Biochemist: What surface of the target, centromere protein M from Rhizopus microsporus, does this minibinder cover?

Structural biologist: A largely hydrophobic stretch of beta sheet, a neighbouring helix and the N-terminal segment. The binder's first strand pairs with a target strand, and its second helix lies over the sheet. All structures and binding effects here come from computation rather than measurement.

Biochemist: The target sequence is: MFRNIAESLPKRNLDRIDYILIFVDMTNTNSLLLMNQLLENISPKYLSTKVIIIVTKVDLTASWAFEYSELDSIAQLFHDLQIFRVNLTVKIHDGHLFIFLTILLE

The 64-residue starting binder is: PFSGIVIFIDSDGEVEVYFYYESEEEERRGRREVERFLRELRRASNRAEALALAIPFAAALLQQ

The two are predicted to dock like this:
């Protein structure tokens, strides 16, 4: 279960899998490279129905390691994958940890 | 911080987490965090609940 993605993602039957969530960090070029490698190893019949790209750190535009258009181009090449841009907000209030997920609409 | 995370969710809400690591220390840290997450996730009763828990977890792990 805990694996190096590039070396250990199995070429297996994914029929029972409903969602494949691939996380991409806008501030890390390796994240984009790993996404491309992963997509090349997923059977095309699963790409358009099961794969969802989750993009993080979208708000840190000064630290982006690559153009958003590069990400978008890869998603289009692999059958117009669904992309969600998200921000995670962590707040501490009265000693309790609150985690908020914000989906950024285009 | 991890460079990549992939999460598989099946129709029953069962979750598999794959993360990229380059060192044994990263593997140990990632394993500990994923095991903690999976213990909490065992209380999820469906794939929608599993999805709602998995996204914030992975995003937080990447943002560390």
């Amino acid at each position: 279960m805990f694996r190096n993605i590039a070396e250990s993602l199995p070429k297996r039957n994914l029929d029972r899998i409903d969602y494949i969530l691939i996380f991409v960090d806008m501030t890390n070029t390796n994240s984009l490279l790993l996404m491309n490698q992963l997509l090349e190893n997923i059977s095309p019949k699963y790409l358009s129905t099961k794969v969802i790209i989750i993009v993080t750190k979208v708000d840190l535009t000064a630290s982006w390691a690559f153009e958003y258009s590069e990400l978008d181009s890869i998603a289009q090449l692999f059958h117009d994958l669904q992309i969600f841009r998200v921000n995670l907000t962590v707040k501490i209030h009265d000693g309790h940890l609150f985690i908020f997920l914000t989906i950024l609409l285009e | 911080p991890f460079s990549g995370i992939v999460i598989f969710i099946d129709s029953d809400g069962e979750v598999e987490v794959y993360f990229y690591y380059e060192s044994e220390e990263e593997e140990r840290r990632g394993r500990r965090e994923v095991e903690r997450f999976l213990r909490e996730l065992r209380r999820a009763s469906n794939r929608a609940e599993a999805l709602a828990l998995a996204i914030p977890f992975a995003a937080a792990l990447l943002q560390q």

The binder's Ile5, in its first strand, lies against target Phe23 and hydrogen-bonds to its backbone. What consequence is Ile5Tyr predicted to have for binding?

Structural biologist: Predicted binding becomes much weaker, and no reliable pose emerges. The bulky phenol probably cannot fit where the strands pair. The starting design remains the running best.

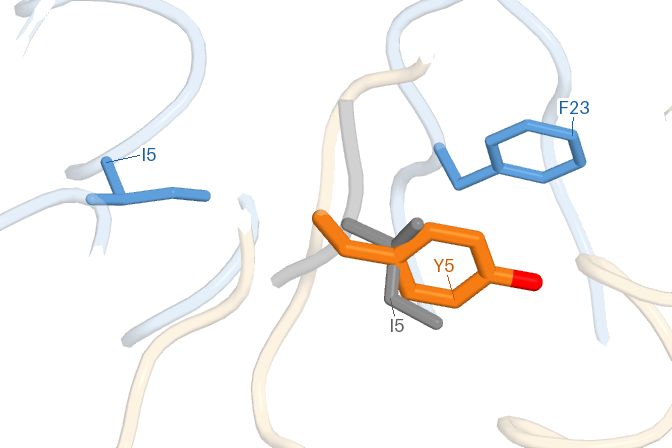
Ile5Tyr near target Ile5 and Phe23, with the old side chain gray, the new one orange and target residues blue. Each close-up shows one of several predicted models, with close polar atoms joined by dashes; the text counts only contacts that most of the models share.

Biochemist: In the binder's second helix, Arg47 rests on target Tyr19 and forms a salt bridge with Asp18, while Gln63 touches target Lys57 and Leu88. Does the Arg47Lys, Gln63Asn variant lose predicted affinity?

Structural biologist: No, it is predicted to gain affinity and becomes the running best, so both mutations carry forward. Lysine preserves arginine's contacts, and asparagine keeps only Lys57. Smaller side chains may sit more comfortably, but the contacts don't explain the gain or credit either mutation.

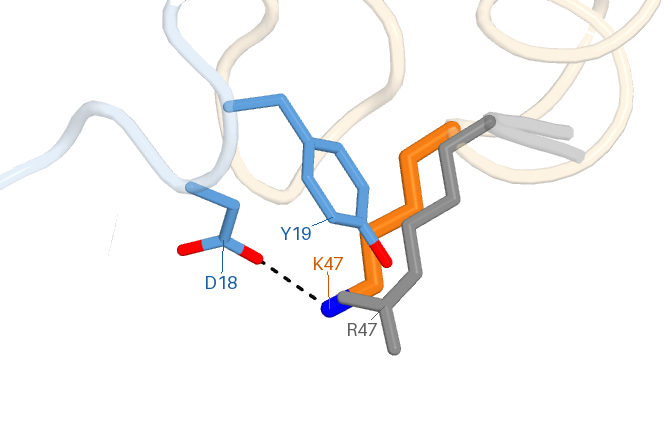
Arg47Lys beside target Asp18 and Tyr19.

Biochemist: The binder's Ile9 pairs with the backbone of target Asp18 and Tyr19 and leans on that tyrosine. Its second-strand Glu16 forms a salt bridge with target Arg12. Does Ile9Asp with Glu16Asp enhance modelled binding?

Structural biologist: No, it sharply reduces modelled binding, leaving no trustworthy pose. I suspect Asp9, which replaces hydrophobic packing with a charge close to target Asp18, though both mutations could contribute.

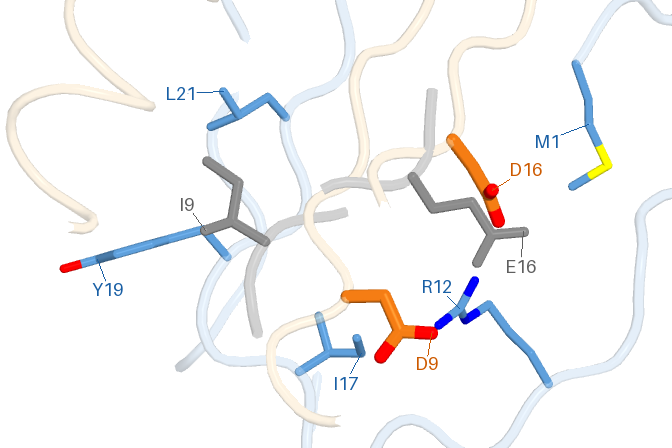
Ile9Asp and Glu16Asp overlaid on the earlier pose, near target Arg12, Ile17, Tyr19 and Leu21.

Biochemist: Back in the binder's second helix, Ala59 touches target Leu88, and Asn63 touches target Lys57. What is expected from Ala59Pro with Asn63Gln?

Structural biologist: Binding is expected to become far weaker. The pose shifts, and neither new residue holds a steady target contact. Proline probably distorts the helix, although reverting to glutamine may cost something too.

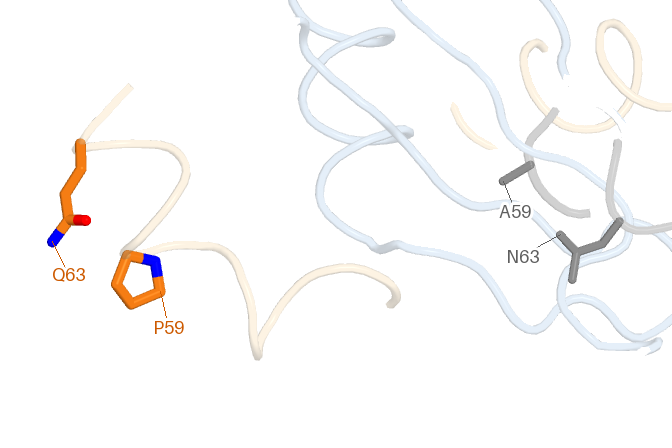
Ala59Pro and Asn63Gln, with the old binder overlaid on the new pose and no target residue close enough to draw.

Biochemist: The binder's first-strand Phe8 contacts target Arg12, Leu14, Ile17 and Ile20, and its loop residue Glu22 hydrogen-bonds to target Asn30. Does Phe8Leu with Glu22Lys lose computed affinity?

Structural biologist: No, computed affinity is roughly preserved, and the running best stands. Leucine still reaches Ile17 and Ile20, while lysine finds no lasting partner. A smaller hydrophobic residue apparently suffices, and the Asn30 bond looks dispensable.

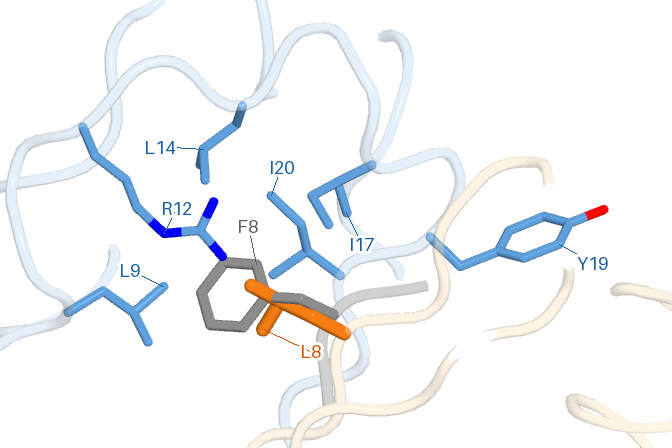
Phe8Leu among target Leu9, Arg12, Leu14, Ile17 and Ile20.

Biochemist: The binder's first-strand Val6 meets target Leu38, and its second-strand Tyr18 lies against target Met1, Arg3 and Pro10. Does Val6Arg with Tyr18Asp enhance predicted binding?

Structural biologist: No, predicted binding falls steeply, and the binder cannot be placed with confidence. Burying arginine among hydrophobic side chains is a plausible cause, but Asp18 on the binder may share the blame.

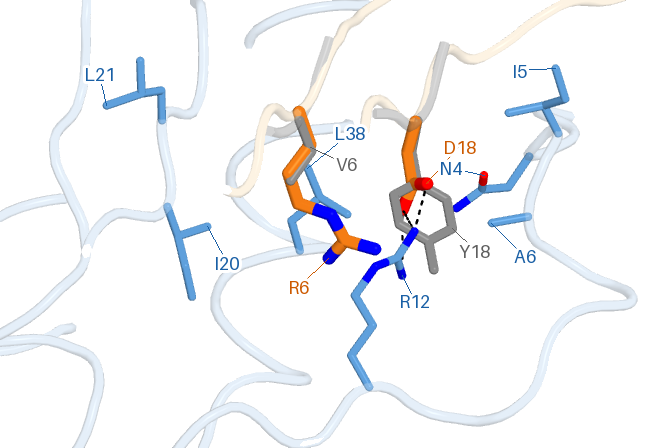
Val6Arg and Tyr18Asp near target Ile5, Arg12, Ile20 and Leu38.

Biochemist: The binder's Glu16 pairs with target Arg12, and Ile55 in its second helix touches target Ile54. What consequence do Glu16Trp and Ile55Tyr have in the model?

Structural biologist: Modelled binding becomes much weaker, with no convincing pose. Tryptophan cannot make the salt bridge, and tyrosine may crowd the space between helix and sheet. Their effects can't be separated.

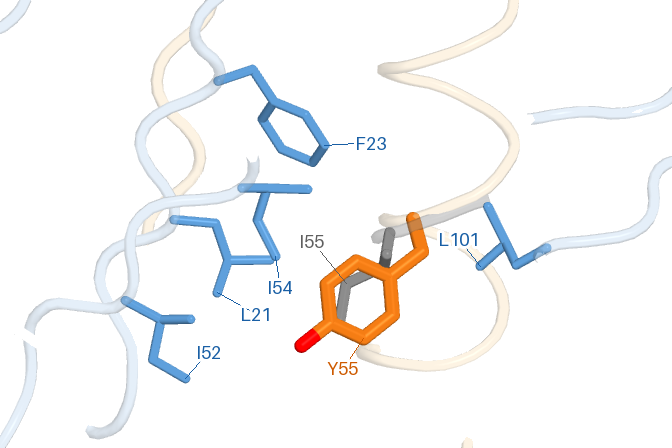
Ile55Tyr near target Leu21, Phe23, Ile54 and Leu101.

Biochemist: The binder's first-strand Ile7 bonds to the backbone of target Leu21 and nestles against Leu21 and Phe23. Is the Ile7Trp variant expected to lose affinity?

Structural biologist: Yes, a great deal of predicted affinity is lost. Tryptophan retains those same contacts, so they don't explain it. The large indole may strain the surrounding packing.

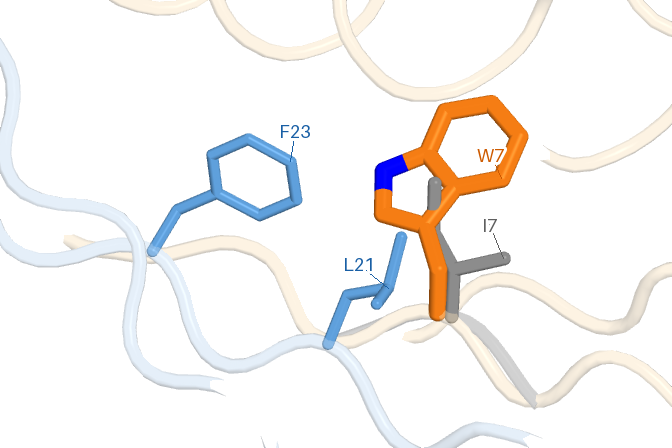
Ile7Trp against target Leu21 and Phe23.

Biochemist: Ser3, in the binder's opening loop, makes a backbone hydrogen bond to target Ser31. Does Ser3Asp enhance computed binding?

Structural biologist: No, computed binding is essentially unaltered, so serine stays. Aspartate hydrogen-bonds to target Asn28 and touches Asn30 instead, seemingly an even trade at a polar edge.

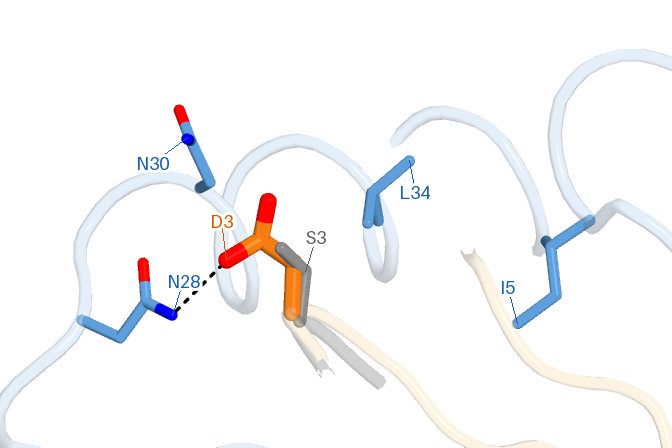
Ser3Asp near target Asn28, Asn30 and Leu34.

Biochemist: The binder's Val6 contacts target Leu38, and its Ile55 contacts target Ile54. What is predicted for Val6Ile with Ile55His?

Structural biologist: Predicted binding becomes far weaker, without a dependable pose. Isoleucine adds just one carbon, whereas histidine brings a polar ring to a hydrophobic patch. Both variants altering Ile55 fare badly, which implicates that position, though neither isolates it.

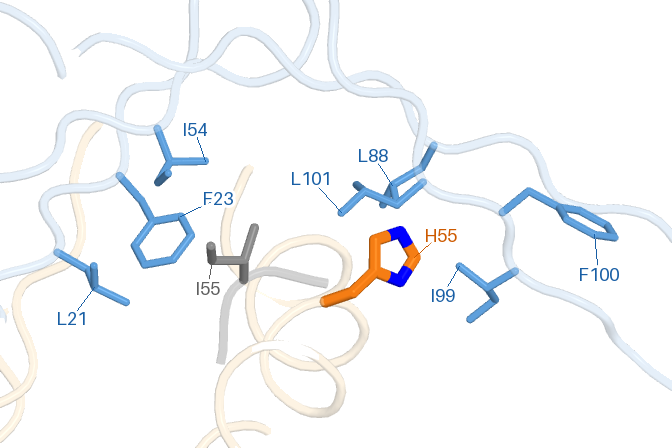
Ile55His overlaid on the earlier pose, near target Phe23, Ile54, Leu88 and Leu101.

Biochemist: Two binder loop residues, Phe2 and Tyr21, touch the target's Phe2. Tyr21 also contacts target Arg3 and Asn4, and bonds to the backbone of Arg3 and Ile5. Does Phe2Pro with Tyr21Phe lose modelled affinity?

Structural biologist: No, modelled affinity is about the same, and neither mutation is kept. Proline makes no stable contact, but Phe21 retains target Phe2 and both backbone bonds. Neither the ring at position 2 nor the hydroxyl at 21 seems essential.

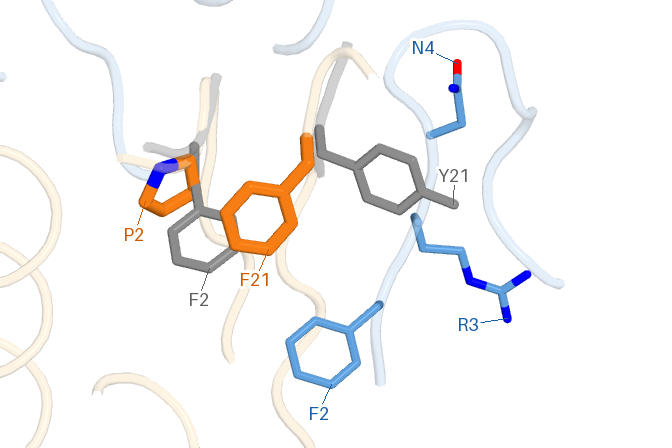
Tyr21Phe and Phe2Pro near target Phe2, Arg3 and Asn4.

Biochemist: The binder's loop residue Ser11 shares a backbone hydrogen bond with target Arg16, and its Glu16 pairs with target Arg12. Is Ser11Val with Glu16Asp expected to enhance binding?

Structural biologist: No, it is expected to reduce binding. Valine keeps the backbone bond and adds packing against Arg16, and aspartate keeps the salt bridge, though a few contacts elsewhere disappear. Perhaps valine suits the turn poorly, or aspartate's shorter reach strains the pairing. Since Asp16 allows a pose here, Ile9Asp looks more responsible for the earlier loss of one.

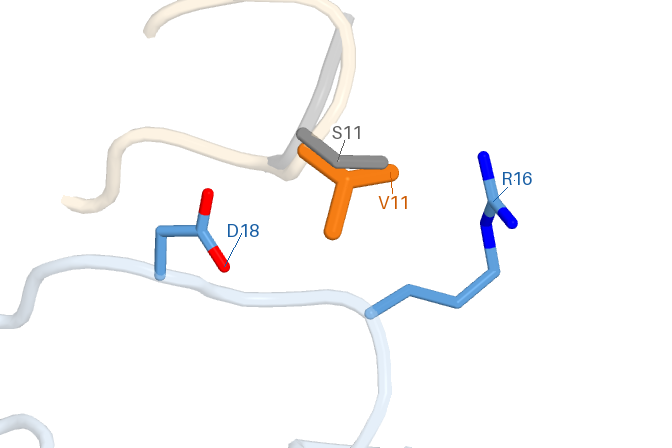
Ser11Val beside target Arg16 and Asp18.

Biochemist: Arg31 in the binder's first helix lies on target Phe2, and Ala58 in its second lies on target Phe23. What consequence is computed for Arg31Leu with Ala58Met?

Structural biologist: Computed binding becomes much weaker. Both replacements keep their partners, so the contacts reveal little. Methionine may overfill a space suited to alanine, or losing the charge at 31 may matter.

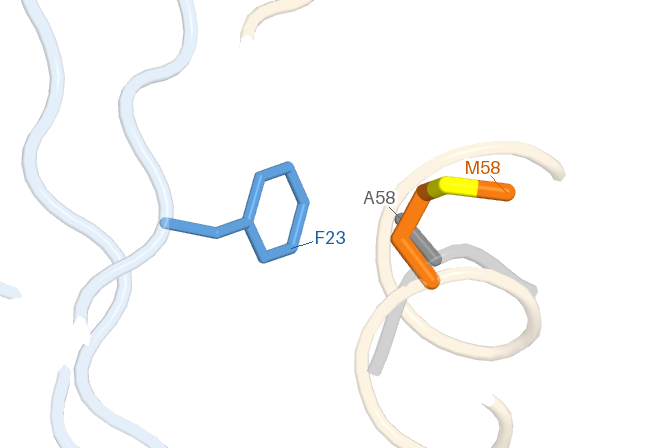
Ala58Met against target Phe23.

Biochemist: The binder's Tyr18 covers target Met1, Arg3 and Pro10. Does Tyr18Asn lose predicted affinity?

Structural biologist: No, predicted affinity is largely preserved, and the running best is unchanged. Asparagine touches only Arg3, so the ring appears optional. That points toward Val6Arg in the earlier pair, although aspartate's charge could matter where asparagine is tolerated.

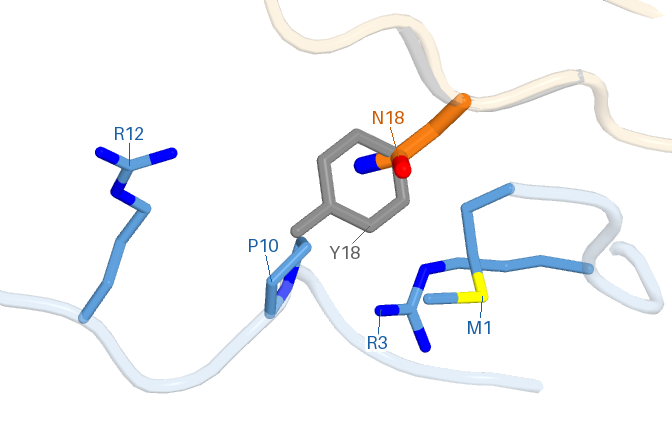
Tyr18Asn near target Met1, Arg3, Pro10 and Arg12.

Biochemist: Take the binder's Glu16, with its salt bridge to target Arg12, together with that same Tyr18. Does Glu16Thr with Tyr18Leu enhance modelled binding?

Structural biologist: No, it reduces modelled binding. Threonine only grazes Arg12, leucine moves onto target Ile5 and Arg12, and backbone bonds to target Met1 disappear. Because position 18 tolerates asparagine, the missing salt bridge is a reasonable suspect, though leucine isn't cleared.

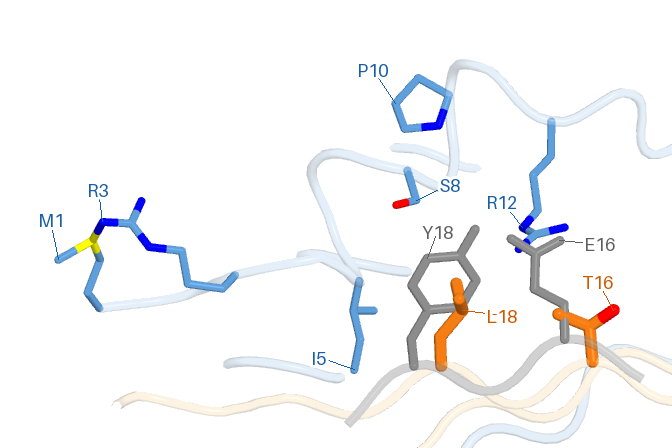
Tyr18Leu and Glu16Thr near target Arg3, Ile5, Pro10 and Arg12.

Biochemist: The binder's Val6 touches target Leu38, and its Glu22 bonds to target Asn30. What is expected from Val6Met with Glu22Asn?

Structural biologist: Little consequence; predicted binding is about unchanged, and neither carries forward. Methionine reaches target Leu9, Ile20, Ile22 and Leu38, while asparagine loses steady contact. Position 6 apparently has room for a flexible hydrophobic chain, without an evident net benefit.

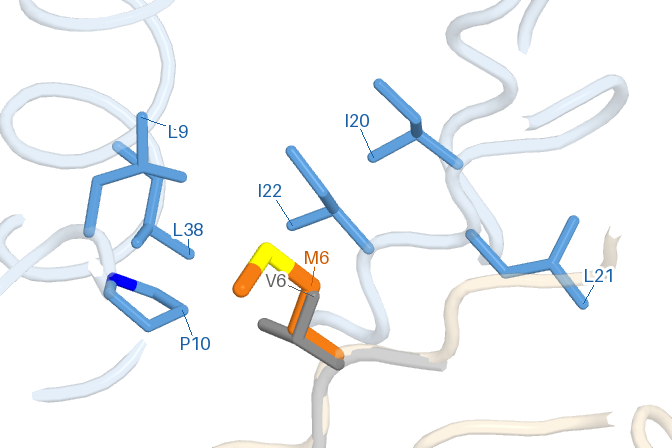
Val6Met among target Leu9, Ile20, Ile22 and Leu38.

Biochemist: Gly4, just before the binder's first strand, only brushes target Phe23 and Leu34. Does the Gly4Phe variant lose computed affinity?

Structural biologist: No, it gains computed affinity and becomes the running best. The ring settles among target Ile5, Ile22, Ser31, Leu34 and Met35. It probably fills a mostly hydrophobic pocket that glycine leaves empty, and this mutation alone earns the credit.

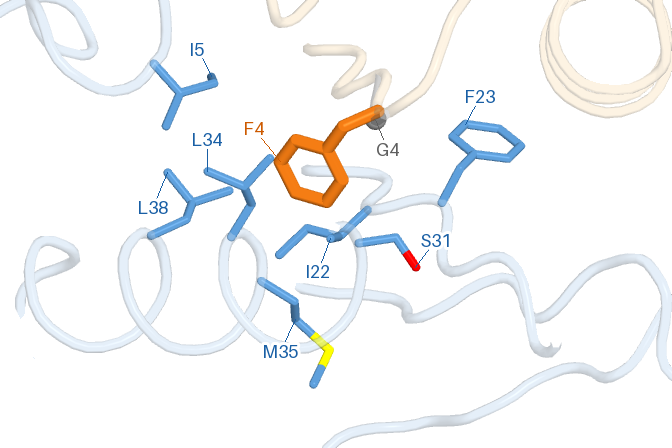
Gly4Phe among target Ile5, Ile22, Ser31, Leu34 and Met35.

Biochemist: The binder's Arg31 rests on target Phe2. Does Arg31Lys enhance predicted binding?

Structural biologist: No, predicted binding is practically unaltered, so arginine stays. Lysine touches target Met1 instead, suggesting that either long, positive side chain serves here.

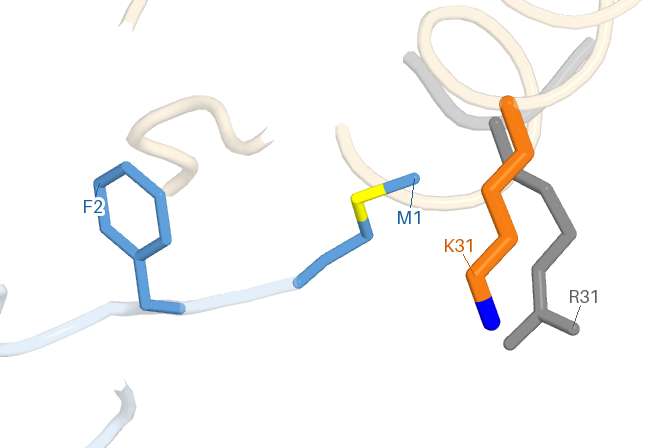
Arg31Lys near target Met1 and Phe2.

Biochemist: Which design is best overall?

Structural biologist: The one carrying Gly4Phe, Arg47Lys and Gln63Asn. It has a confidently modelled interface and is predicted to bind far better than the starting design.

Its sequence is: PFSFIVIFIDSDGEVEVYFYYESEEEERRGRREVERFLRELRRASNKAEALALAIPFAAALLNQ

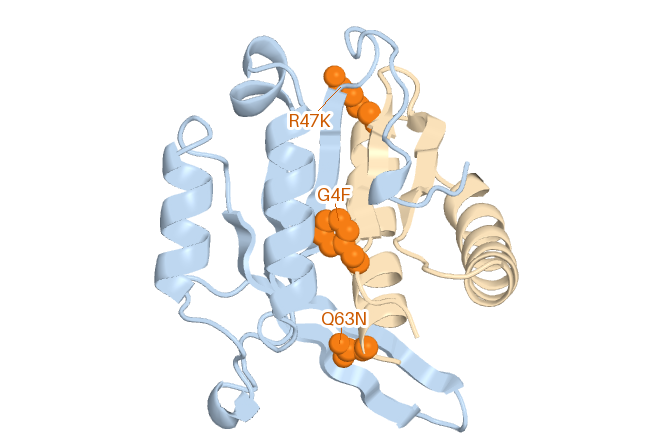
The final complex, with the target pale blue, the binder pale orange and side chains differing from the start as orange spheres.

Biochemist: So what does this target want from a binder?

Structural biologist: The predictions favor a strand whose Ile5, Ile7 and Ile9 pair with the target backbone between Asp18 and Phe23, with hydrophobic residues at binder positions 6 and 8. They favor phenylalanine at binder position 4, filling the pocket by target Ile22, Leu34 and Met35. Over the sheet, the best design uses aliphatic Leu51, Ile55, Ala58 and Leu62 to cover target Tyr19, Leu21, Phe23 and Ile54. At the rim, binder Asp12, Glu16 and Lys47 complement target Arg16, Arg12 and Asp18, respectively. Binder positions 2, 3, 18 and 22 allow some variety.

The clearest things to avoid are tyrosine at binder position 5 and tryptophan at 7. Paired mutations also argue, less certainly, against charges at 6 or 9, rings at 55, a long side chain at 58 and proline at 59. Extra bulk seems to help where a pocket stands empty, and to hurt where the fit is already close.